Biochemist: The target is an NADPH-dependent carbonyl reductase from Echinococcus: MLTTDSTAPFGEQARVTIATNYTATVKMCTGLLPLMAKDSRLVNVASTMAAMMLLCSMSKEMAAKFKSHLSLHELDELMASLIAFITLKHAEVGDHEKAGFSNSAYGMSKVGLWRATSILAEKFKSHPRHILINSCCPGYVDTDMTNHKGHKTVLEGADTPVYLATLPKDATEPFGQFVNERHVADVDKECPL

The starting binder is an antibody Fv: VH: EVQLLESGGGLVQPGGSLRLSCAASGFTVNDVFMSWVRQAPGKGLEWVSTILPHEGRIYDAESVKGRFTISRDNSKNTLYLQMNSLRAEDTAVYYCAKLPVIYYDGGVGVFFDPWGQGTLVTVSS VL: QSALTQPRSVSGSPGQSVTISCTGTRSEYRNLDFISWYQQHPGKAPKVIIYDVSTRPSGVPDRFSGSKSGNTASLTISGLQAEDEADYYCSARYKGQLLFGGGTKVTVL

The two are predicted to dock like this:
């Protein structure tokens, strides 16, 4: 979800966006996973925008850190550094780019969700309840949040999340993966254009 | 003030090579999407190639793939287009353009703003 | 052959409205993303007038508007003025490619 207060300084908008999309979701995941039933499914809605941030918006060095082996605590620290980075970039761009730049905090929150999902999946890899933990992209959906510019209907946008949530009880895959259009995708290999 | 200034155009024989330059000011070339777009005399616009920021992933139009190479020199804040194996149909005005970025839930949107004034490449015997 | 189809020309009298369509020419271009429109006067570089389907950059008059319905994008110029006489190009993004329409000449009668 994008921040709703467009009159706040961009740094504050970015912090609210990260707190809402990343921090709250990870806290919910860590609280719920110990309580989830056998053969449950956890699906975090990320975005191919995570790939766009890794390829286009952050330095090669920062992107490598996000792809490295991380604890949740290390990921939180990296997300804080990212807020500082995007705030600086916003101050440096012109008017046209500032208008389009507001989604970058949202995109960075989706990088966080993608990584948190894989970290949580590894922690629960051998858990006896066999909980499948994945992230996905719903595509560009026609909603109020996209100002109805998305080409997918709400039902089409729900397809991949529902697919992951309804995997057969005996399924072992996908696990700890990013899933786009029902297929395991490598975030690093997505095409930004 | 953002400015783009193309140079390096001229007359070249079929099969020849040419390198175009685009000197940029008012922004850092490494931090943005940059493109070449061409326009044959009396014809429409045709996208040629785009280089992404930082890592520098490249996307080319099929008509030039393997023959043209977009690149940049960050120390000079300059974009280049190396054109090899030139053909008569490559005759065009070549524009350099900066691509502002819109991040959205399905990916990245770009558009061309600003454009340079162009440099003419003529491929003729 | 352009990947996006535009009419070759449209014309109108001062004060009238004209609309330029932009439609994908192949089935794989059905769900075009990030429609933008460019105005080009003779001998000049193109200039963006609409991006992201319907957004006007600062300095572009509000008589220019963009929309999309299905696989067709439209640029409308209302209150047509002499300086609107130019070539107009649509552009869209598709899977590693940036596409342009063939261009439309707007003539002000």
């Amino acid at each position: 979800m994008l921040t709703t207060d467009s009159t706040a300084p961009f740094g504050e908008q970015a912090r609210v966006t990260i707190a809402t999309n990343y921090t709250a979701t990870v806290k919910m995941c860590t609280g719920l996973l110990p309580l989830m039933a056998k053969d449950s499914r956890l699906v975090n809605v990320a975005s191919t925008m995570a790939a766009m941030m890794l390829l286009c918006s952050m330095s090669k060095e920062m992107a490598a850190k996000f792809k490295s082996h991380l604890s949740l605590h290390e990921l939180d620290e990296l997300m804080a550094s990212l807020i500082a980075f995007i705030t600086l970039k916003h101050a440096e761009v012109g008017d046209h780019e500032k208008a389009g730049f507001s989604n970058s905090a949202y995109g960075m929150s989706k990088v966080g969700l993608w990584r948190a999902t894989s970290i949580l999946a590894e922690k629960f890899k051998s858990h006896p309840r066999h909980i499948l933990i994945n992230s996905c992209c719903p595509g560009y959906v026609d909603t109020d949040m996209t100002n109805h510019k998305g080409h997918k209907t709400v039902l089409e946008g729900a397809d991949t999340p529902v697919y992951l949530a309804t995997l057969p009880k005996d399924a072992t895959e996908p696990f700890g993966q990013f899933v786009n259009e029902r297929h395991v995708a490598d975030v690093d290999k997505e095409c930004p254009l | 003030e953002v400015q783009l200034l193309e140079s390096g155009g001229g007359l070249v024989q079929p099969g020849g090579s040419l390198r175009l330059s685009c000197a940029a000011s008012g922004f850092t070339v490494n931090d943005v999407f940059m493109s070449w777009v061409r326009q044959a005399p009396g014809k429409g616009l045709e996208w040629v190639s785009t280089i992404l920021p930082h890592e520098g992933r490249i996307y080319d139009a099929e008509s030039v793939k393997g023959r043209f190479t977009i690149s940049r020199d960050n120390s000079k804040n300059t974009l280049y287009l190396q054109m090899n194996s030139l053909r008569a149909e490559d005759t065009a005005v070549y524009y350099c353009a900066k691509l502002p970025v819109i991040y959205y839930d399905g990916g990245v949107g770009v558009f061309f703003d600003p454009w340079g004034q162009g440099t003419l490449v003529t491929v003729s015997s | 052959q352009s990947a996006l189809t535009q009419p070759r020309s449209v014309s109108g009298s001062p004060g009238q409205s004209v609309t330029i369509s932009c439609t994908g020419t192949r089935s794989e271009y059905r769900n075009l993303d990030f429609i933008s429109w460019y105005q080009q006067h003779p001998g000049k570089a193109p200039k963006v007038i609409i991006y992201d389907v319907s957004t006007r950059p600062s300095g572009v008059p509000d008589r220019f508007s963009g929309s999309k319905s299905g696989n067709t994008a439209s640029l409308t110029i209302s209150g047509l003025q002499a300086e609107d006489e130019a070539d107009y190009y649509c552009s869209a993004r598709y899977k590693g490619q940036l596409l342009f329409g063939g261009g439309t000449k707007v003539t002000v009668l």

Where do they meet?

Structural biologist: The site spans helical residues, including M49, M52, L55, C56, H96 and E97, and loops bearing Y140, K149 and the terminal L193. Target residues go unprefixed, while H: and L: mark the antibody's heavy and light chains, each numbered sequentially. Every structure and effect here comes from a computed model of the interface, not from measurement.

Biochemist: L:G96, in CDR-L3, shares a backbone hydrogen bond with L193. Does G to L at position L:96 sacrifice binding strength?

Structural biologist: Yes, predicted strength falls sharply, and the mutant has no reliable docked position. Glycine may allow a backbone shape or close approach that leucine cannot.

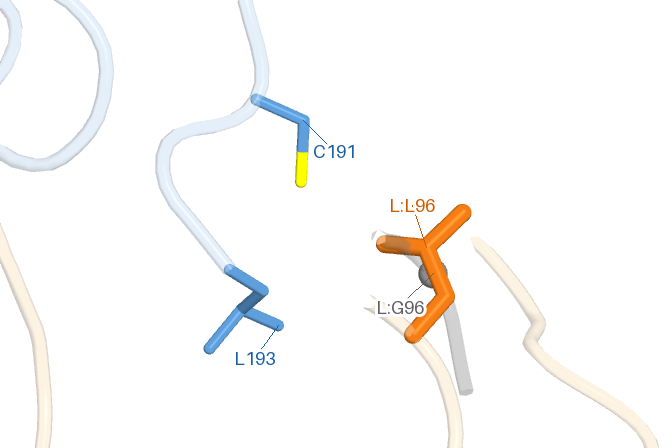
G to L at position L:96 near C191 and L193, with the old side chain gray, the new one orange and target residues blue. Only one of the repeated predictions is pictured each time, with dashes for its possible hydrogen bonds; only those that persist from model to model count as bonds in the text.

Biochemist: H:R57, in CDR-H2, rests against L55 and hydrogen-bonds to the D188 backbone. Tell me whether R to Y at position H:57 improves affinity.

Structural biologist: No, predicted affinity drops steeply, and the placement becomes uncertain. Arginine's long, flexible side chain probably bridges those two residues in a way a rigid ring cannot.

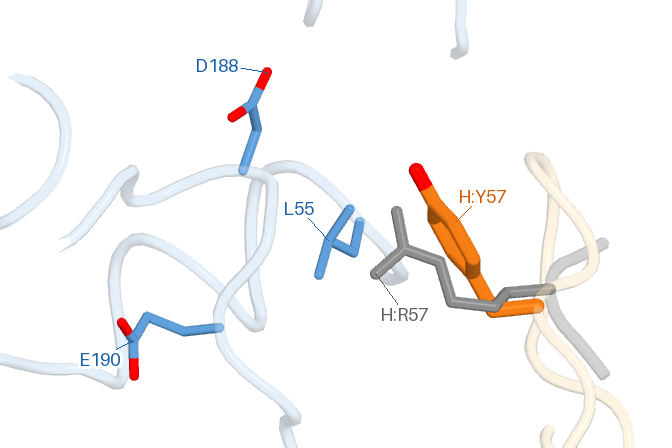
R to Y at position H:57, with L55, D188 and E190.

Biochemist: L:T55, in CDR-L2, only grazes K149. In what direction, if any, would T to D at position L:55 move binding?

Structural biologist: Predicted binding stays about level. The aspartate forms a salt bridge with K149, while H:I102 loses contact with G100. An exposed charge pair may barely repay the cost of shedding water. We keep the starting design.

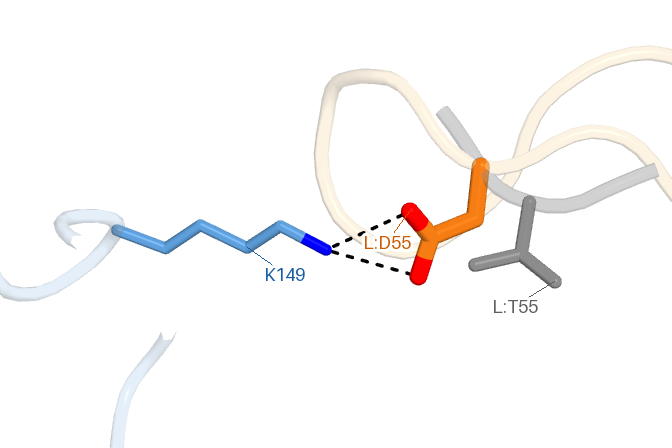
T to D at position L:55, beside K149.

Biochemist: H:F111, in CDR-H3, lies against H96. Does F to Y at position H:111 cost binding strength?

Structural biologist: No, modelled strength is essentially preserved. The tyrosine makes no consistent target contact, and H:I102 again leaves G100, so both contacts seem dispensable. The swap is not adopted.

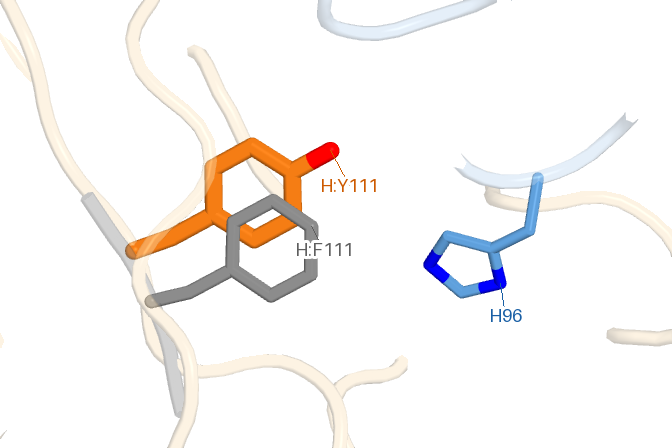
F to Y at position H:111, beside H96.

Biochemist: L:R93, in CDR-L3, touches L193 and hydrogen-bonds to its backbone. Does R to K at position L:93 improve affinity?

Structural biologist: Yes, predicted affinity improves, and this becomes the current lead. Lysine still touches L193 but bonds to the P192 backbone instead. L:D33 gains contact with Y140, and H:I102 loses G100. A slimmer positive group may fit the target's tail more comfortably.

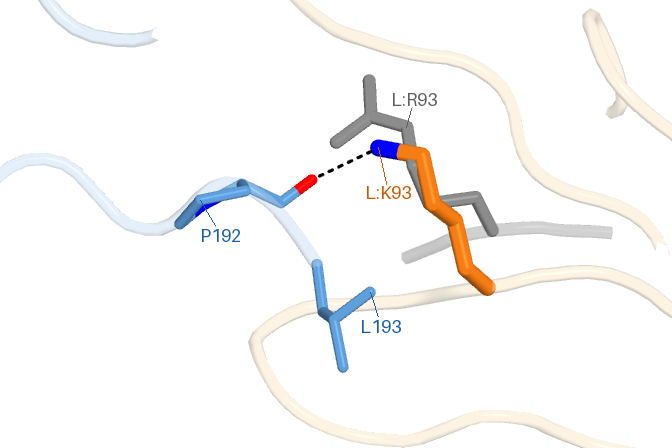
R to K at position L:93, with P192 and L193.

Biochemist: In the current lead, H:H54 of CDR-H2 sits against S57, M58 and S59. Which way would H to L at position H:54 move binding?

Structural biologist: Far downward in the prediction, with no dependable binding geometry left. A flat, polar ring plausibly suits this serine-flanked patch better than a branched hydrocarbon does.

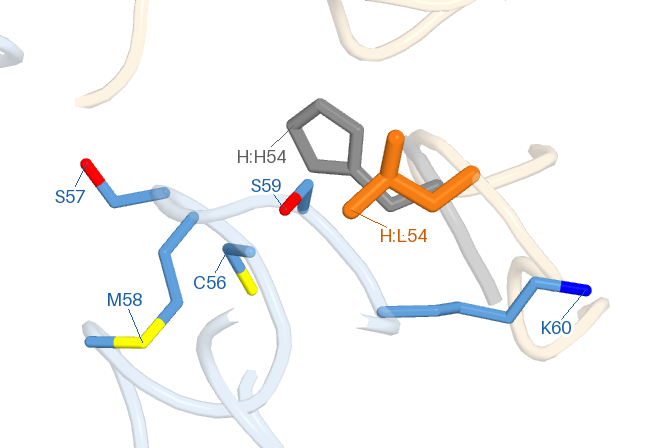
H to L at position H:54, with the mutant overlaid on the earlier design's pose beside C56, S57, M58, S59 and K60.

Biochemist: Its neighbor H:E55 just brushes the target's L55. Does E to S at position H:55 sacrifice strength?

Structural biologist: No, computed strength improves, so the swap joins L:K93 in the current lead. Serine nestles against L55 and hydrogen-bonds to its backbone through both main chain and side chain. A small, uncharged residue probably lets the loop settle closer.

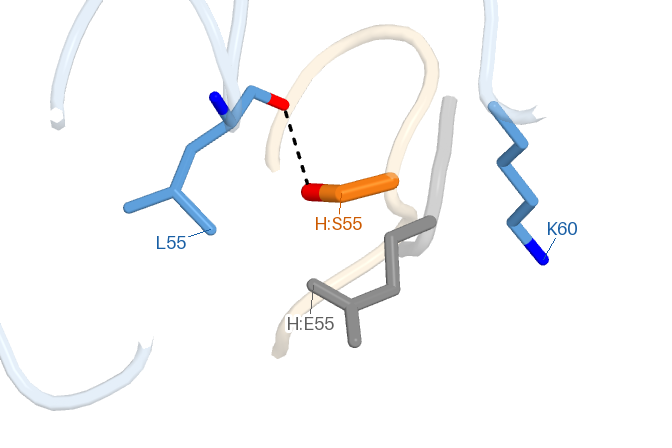
E to S at position H:55, with L55 and K60.

Biochemist: H:P53, in the same loop, contacts C56. Is affinity any better with P to F at position H:53?

Structural biologist: No, it is predicted to be much worse. Phenylalanine reaches C56, S57 and M58, but H:H54 loses S57 and M58, and H:S55 loses its main-chain bond to L55. The new ring appears to gain contacts at its neighbors' expense.

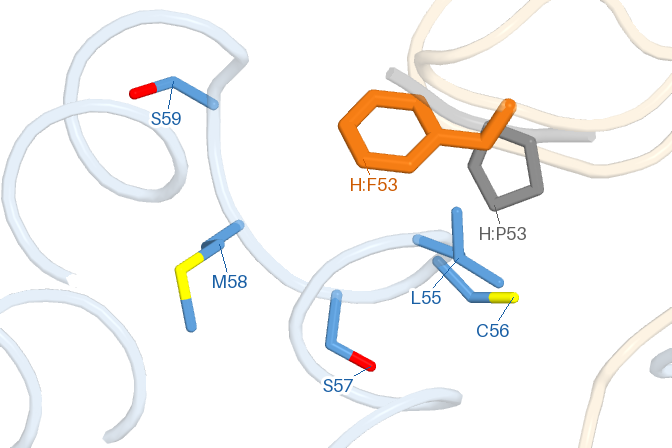
P to F at position H:53, with L55, C56, S57, M58 and S59.

Biochemist: In the current lead, H:D31 of CDR-H1 lies against K89 and forms a salt bridge with it, but is also near the like-charged E92. L:N31, in CDR-L1, touches H151. Where do D to K at position H:31 and N to A at position L:31 together take binding?

Structural biologist: Steeply downward, by prediction. The lysine pairs with E92 instead of K89, the alanine still touches H151, and H:F33 gains M52. Putting a positive charge near K89 may be costly, but the two swaps cannot be judged separately.

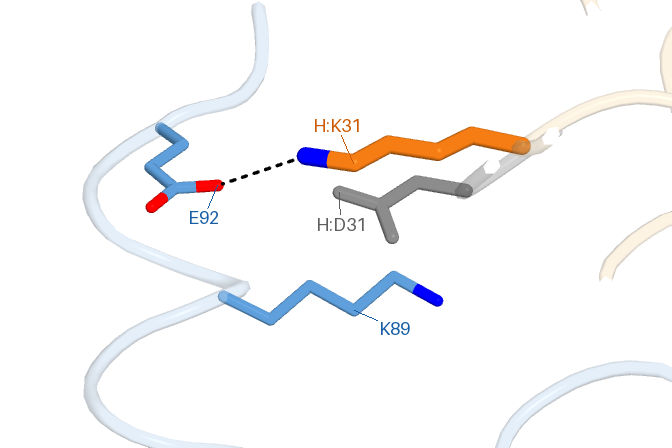
D to K at position H:31, with K89 and E92.

Biochemist: Does D to G at position H:31 alone, removing the charge near both K89 and E92, sacrifice strength?

Structural biologist: Yes, predicted strength is lower. Glycine hardly reaches K89, H:S55 loses its main-chain bond to L55, and H:Y104 loses T146. The salt bridge seems to be worth more than any relief from E92's repulsion.

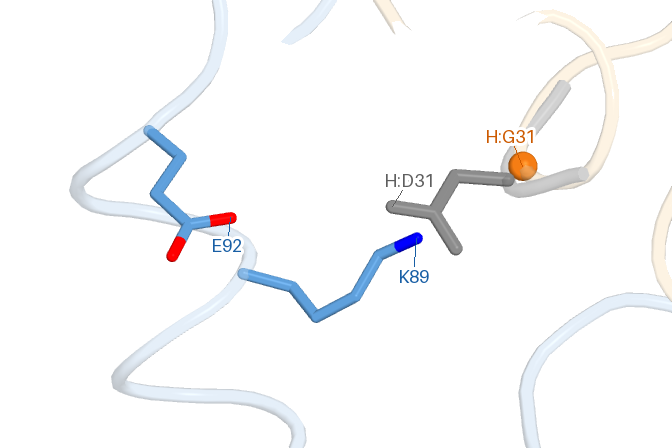
D to G at position H:31, with K89 and E92.

Biochemist: Tell me whether D to Q at position H:31, putting a neutral polar group in place of K89's partner, improves affinity.

Structural biologist: No, modelled affinity drops. Glutamine's backbone hydrogen-bonds to K89, but the salt bridge is gone, as is the H:S55 main-chain bond. All three replacements are consistent with a preference for negative charge here, and the aspartate stays.

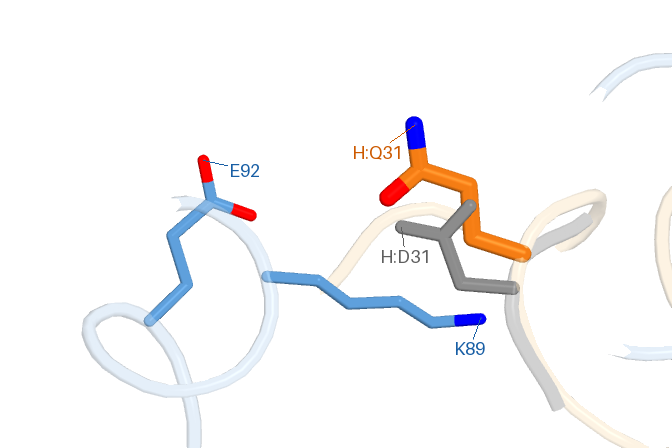
D to Q at position H:31, with K89 and E92.

Biochemist: H:Y103, in CDR-H3, lies against M49, M52 and M53 and hydrogen-bonds to S57 and, through its backbone, N103. H:P53 touches C56. Which way do P to V at position H:53 and Y to H at position H:103 together move binding?

Structural biologist: The prediction goes far downward. Valine retains C56, and histidine retains everything but M53. However, H:H54 loses S57, and H:S55 loses both hydrogen bonds to L55. That suggests a disturbed CDR-H2, though the smaller ring against the methionines could also contribute.

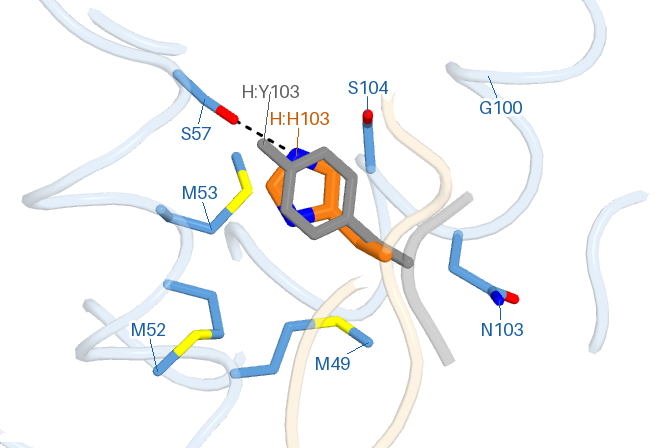
Y to H at position H:103, with M49, M52, M53, S57, G100, N103 and S104.

Biochemist: L:V53, in CDR-L2, makes only glancing contact with K149. Does V to R at position L:53 give up strength?

Structural biologist: No, predicted strength is about the same. Arginine likewise only skims K149, so the position probably lies too far out to matter much. The current lead is unchanged.

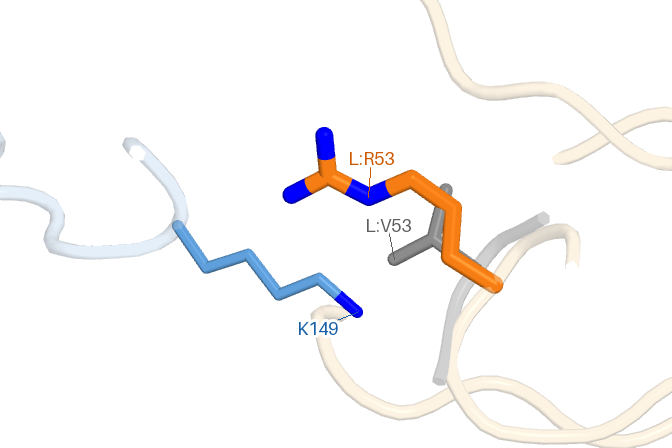
V to R at position L:53, beside K149.

Biochemist: Back at the proline touching C56, does P to I at position H:53 improve affinity?

Structural biologist: No, computed affinity falls a long way. Isoleucine keeps C56, H:L52 shifts from P192 to C191, and H:R57 gains a salt bridge with E190. Yet H:H54 loses S57 and H:S55 loses its main-chain bond, as in every mutant at this position. Proline's constrained backbone probably holds the loop in shape.

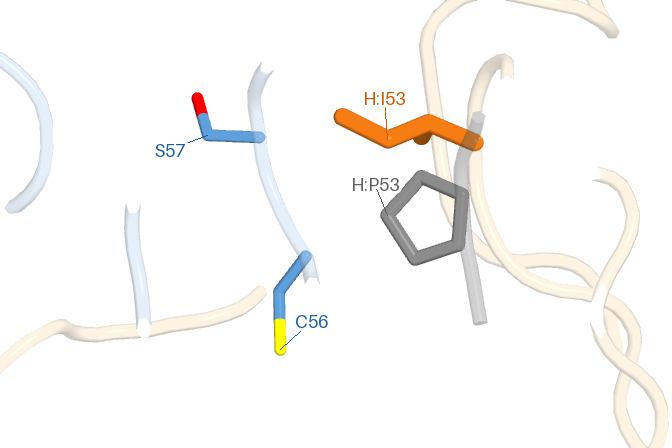
P to I at position H:53, with C56 and S57.

Biochemist: H:P100 and H:F111, both in CDR-H3, lie against H96. In what direction would P to Y at position H:100 with F to Y at position H:111 move binding?

Structural biologist: Upward in the prediction, and both swaps are kept. H:Y100 covers H96 and E97, while H:Y111 only grazes H96. H:T50 and H:Y59 lose L193, and H:Y103 loses its bond to S57. The broader ring at H:100 may explain the gain, since the other swap was neutral in an earlier background, but H:Y100 is never tested alone.

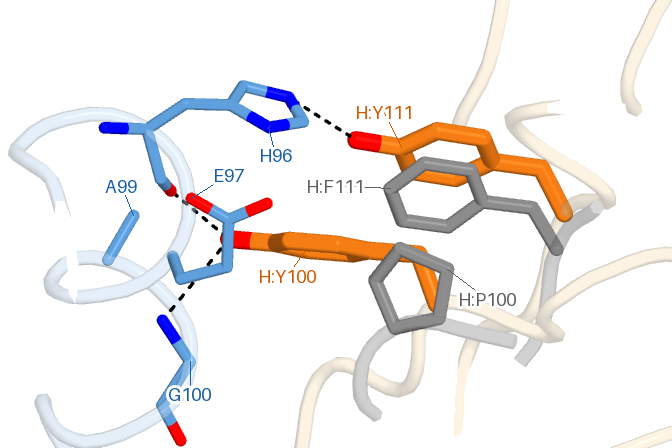
P to Y at position H:100 and F to Y at position H:111, with H96, E97, A99 and G100.

Biochemist: Which design comes out best overall?

Structural biologist: That last mutant, carrying L:K93, H:S55, H:Y100 and H:Y111. It is predicted to bind far better than the start, with a confidently modelled interface. Its sequence is: VH: EVQLLESGGGLVQPGGSLRLSCAASGFTVNDVFMSWVRQAPGKGLEWVSTILPHSGRIYDAESVKGRFTISRDNSKNTLYLQMNSLRAEDTAVYYCAKLYVIYYDGGVGVYFDPWGQGTLVTVSS VL: QSALTQPRSVSGSPGQSVTISCTGTRSEYRNLDFISWYQQHPGKAPKVIIYDVSTRPSGVPDRFSGSKSGNTASLTISGLQAEDEADYYCSAKYKGQLLFGGGTKVTVL

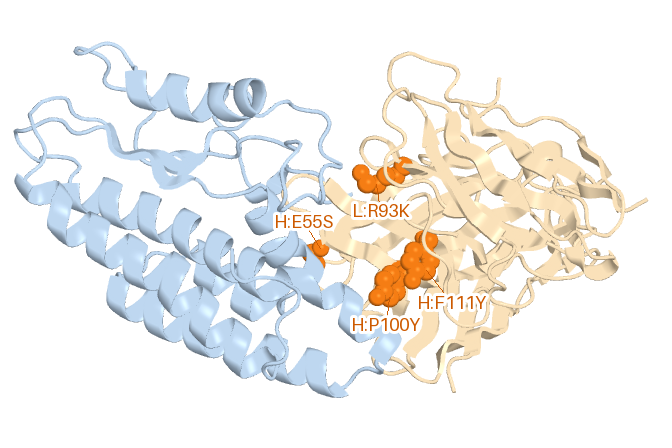
The final complex, with the target pale blue, the binder pale orange and side chains that differ from the start as orange spheres.

Biochemist: So what does this target want from a binder?

Structural biologist: The predictions favor a close-fitting CDR-H2 along L55 to M58, with proline at H:53, histidine at H:54, a small hydrogen-bonding serine at H:55 and arginine at H:57 reaching the D188 backbone. They favor aspartate at H:31 opposite K89, and glycine at L:96 and lysine at L:93 against L193, although that lysine's bond to P192 is absent from the final model.

In CDR-H3, the favored design puts tyrosines against H96 and E97 at H:100, against M49 and M52 at H:103, and against Y140 at H:104. H:K98 pairs with E97, and H:D105 bonds to S47 and Y106. None of these is tested by a single swap.

Added charges near K149 bring no predicted benefit. The models argue against hydrophobic or aromatic replacements at H:53, H:54, H:57 and L:96, against removing the acid at H:31, and against new contacts that pull CDR-H2 off the L55 backbone.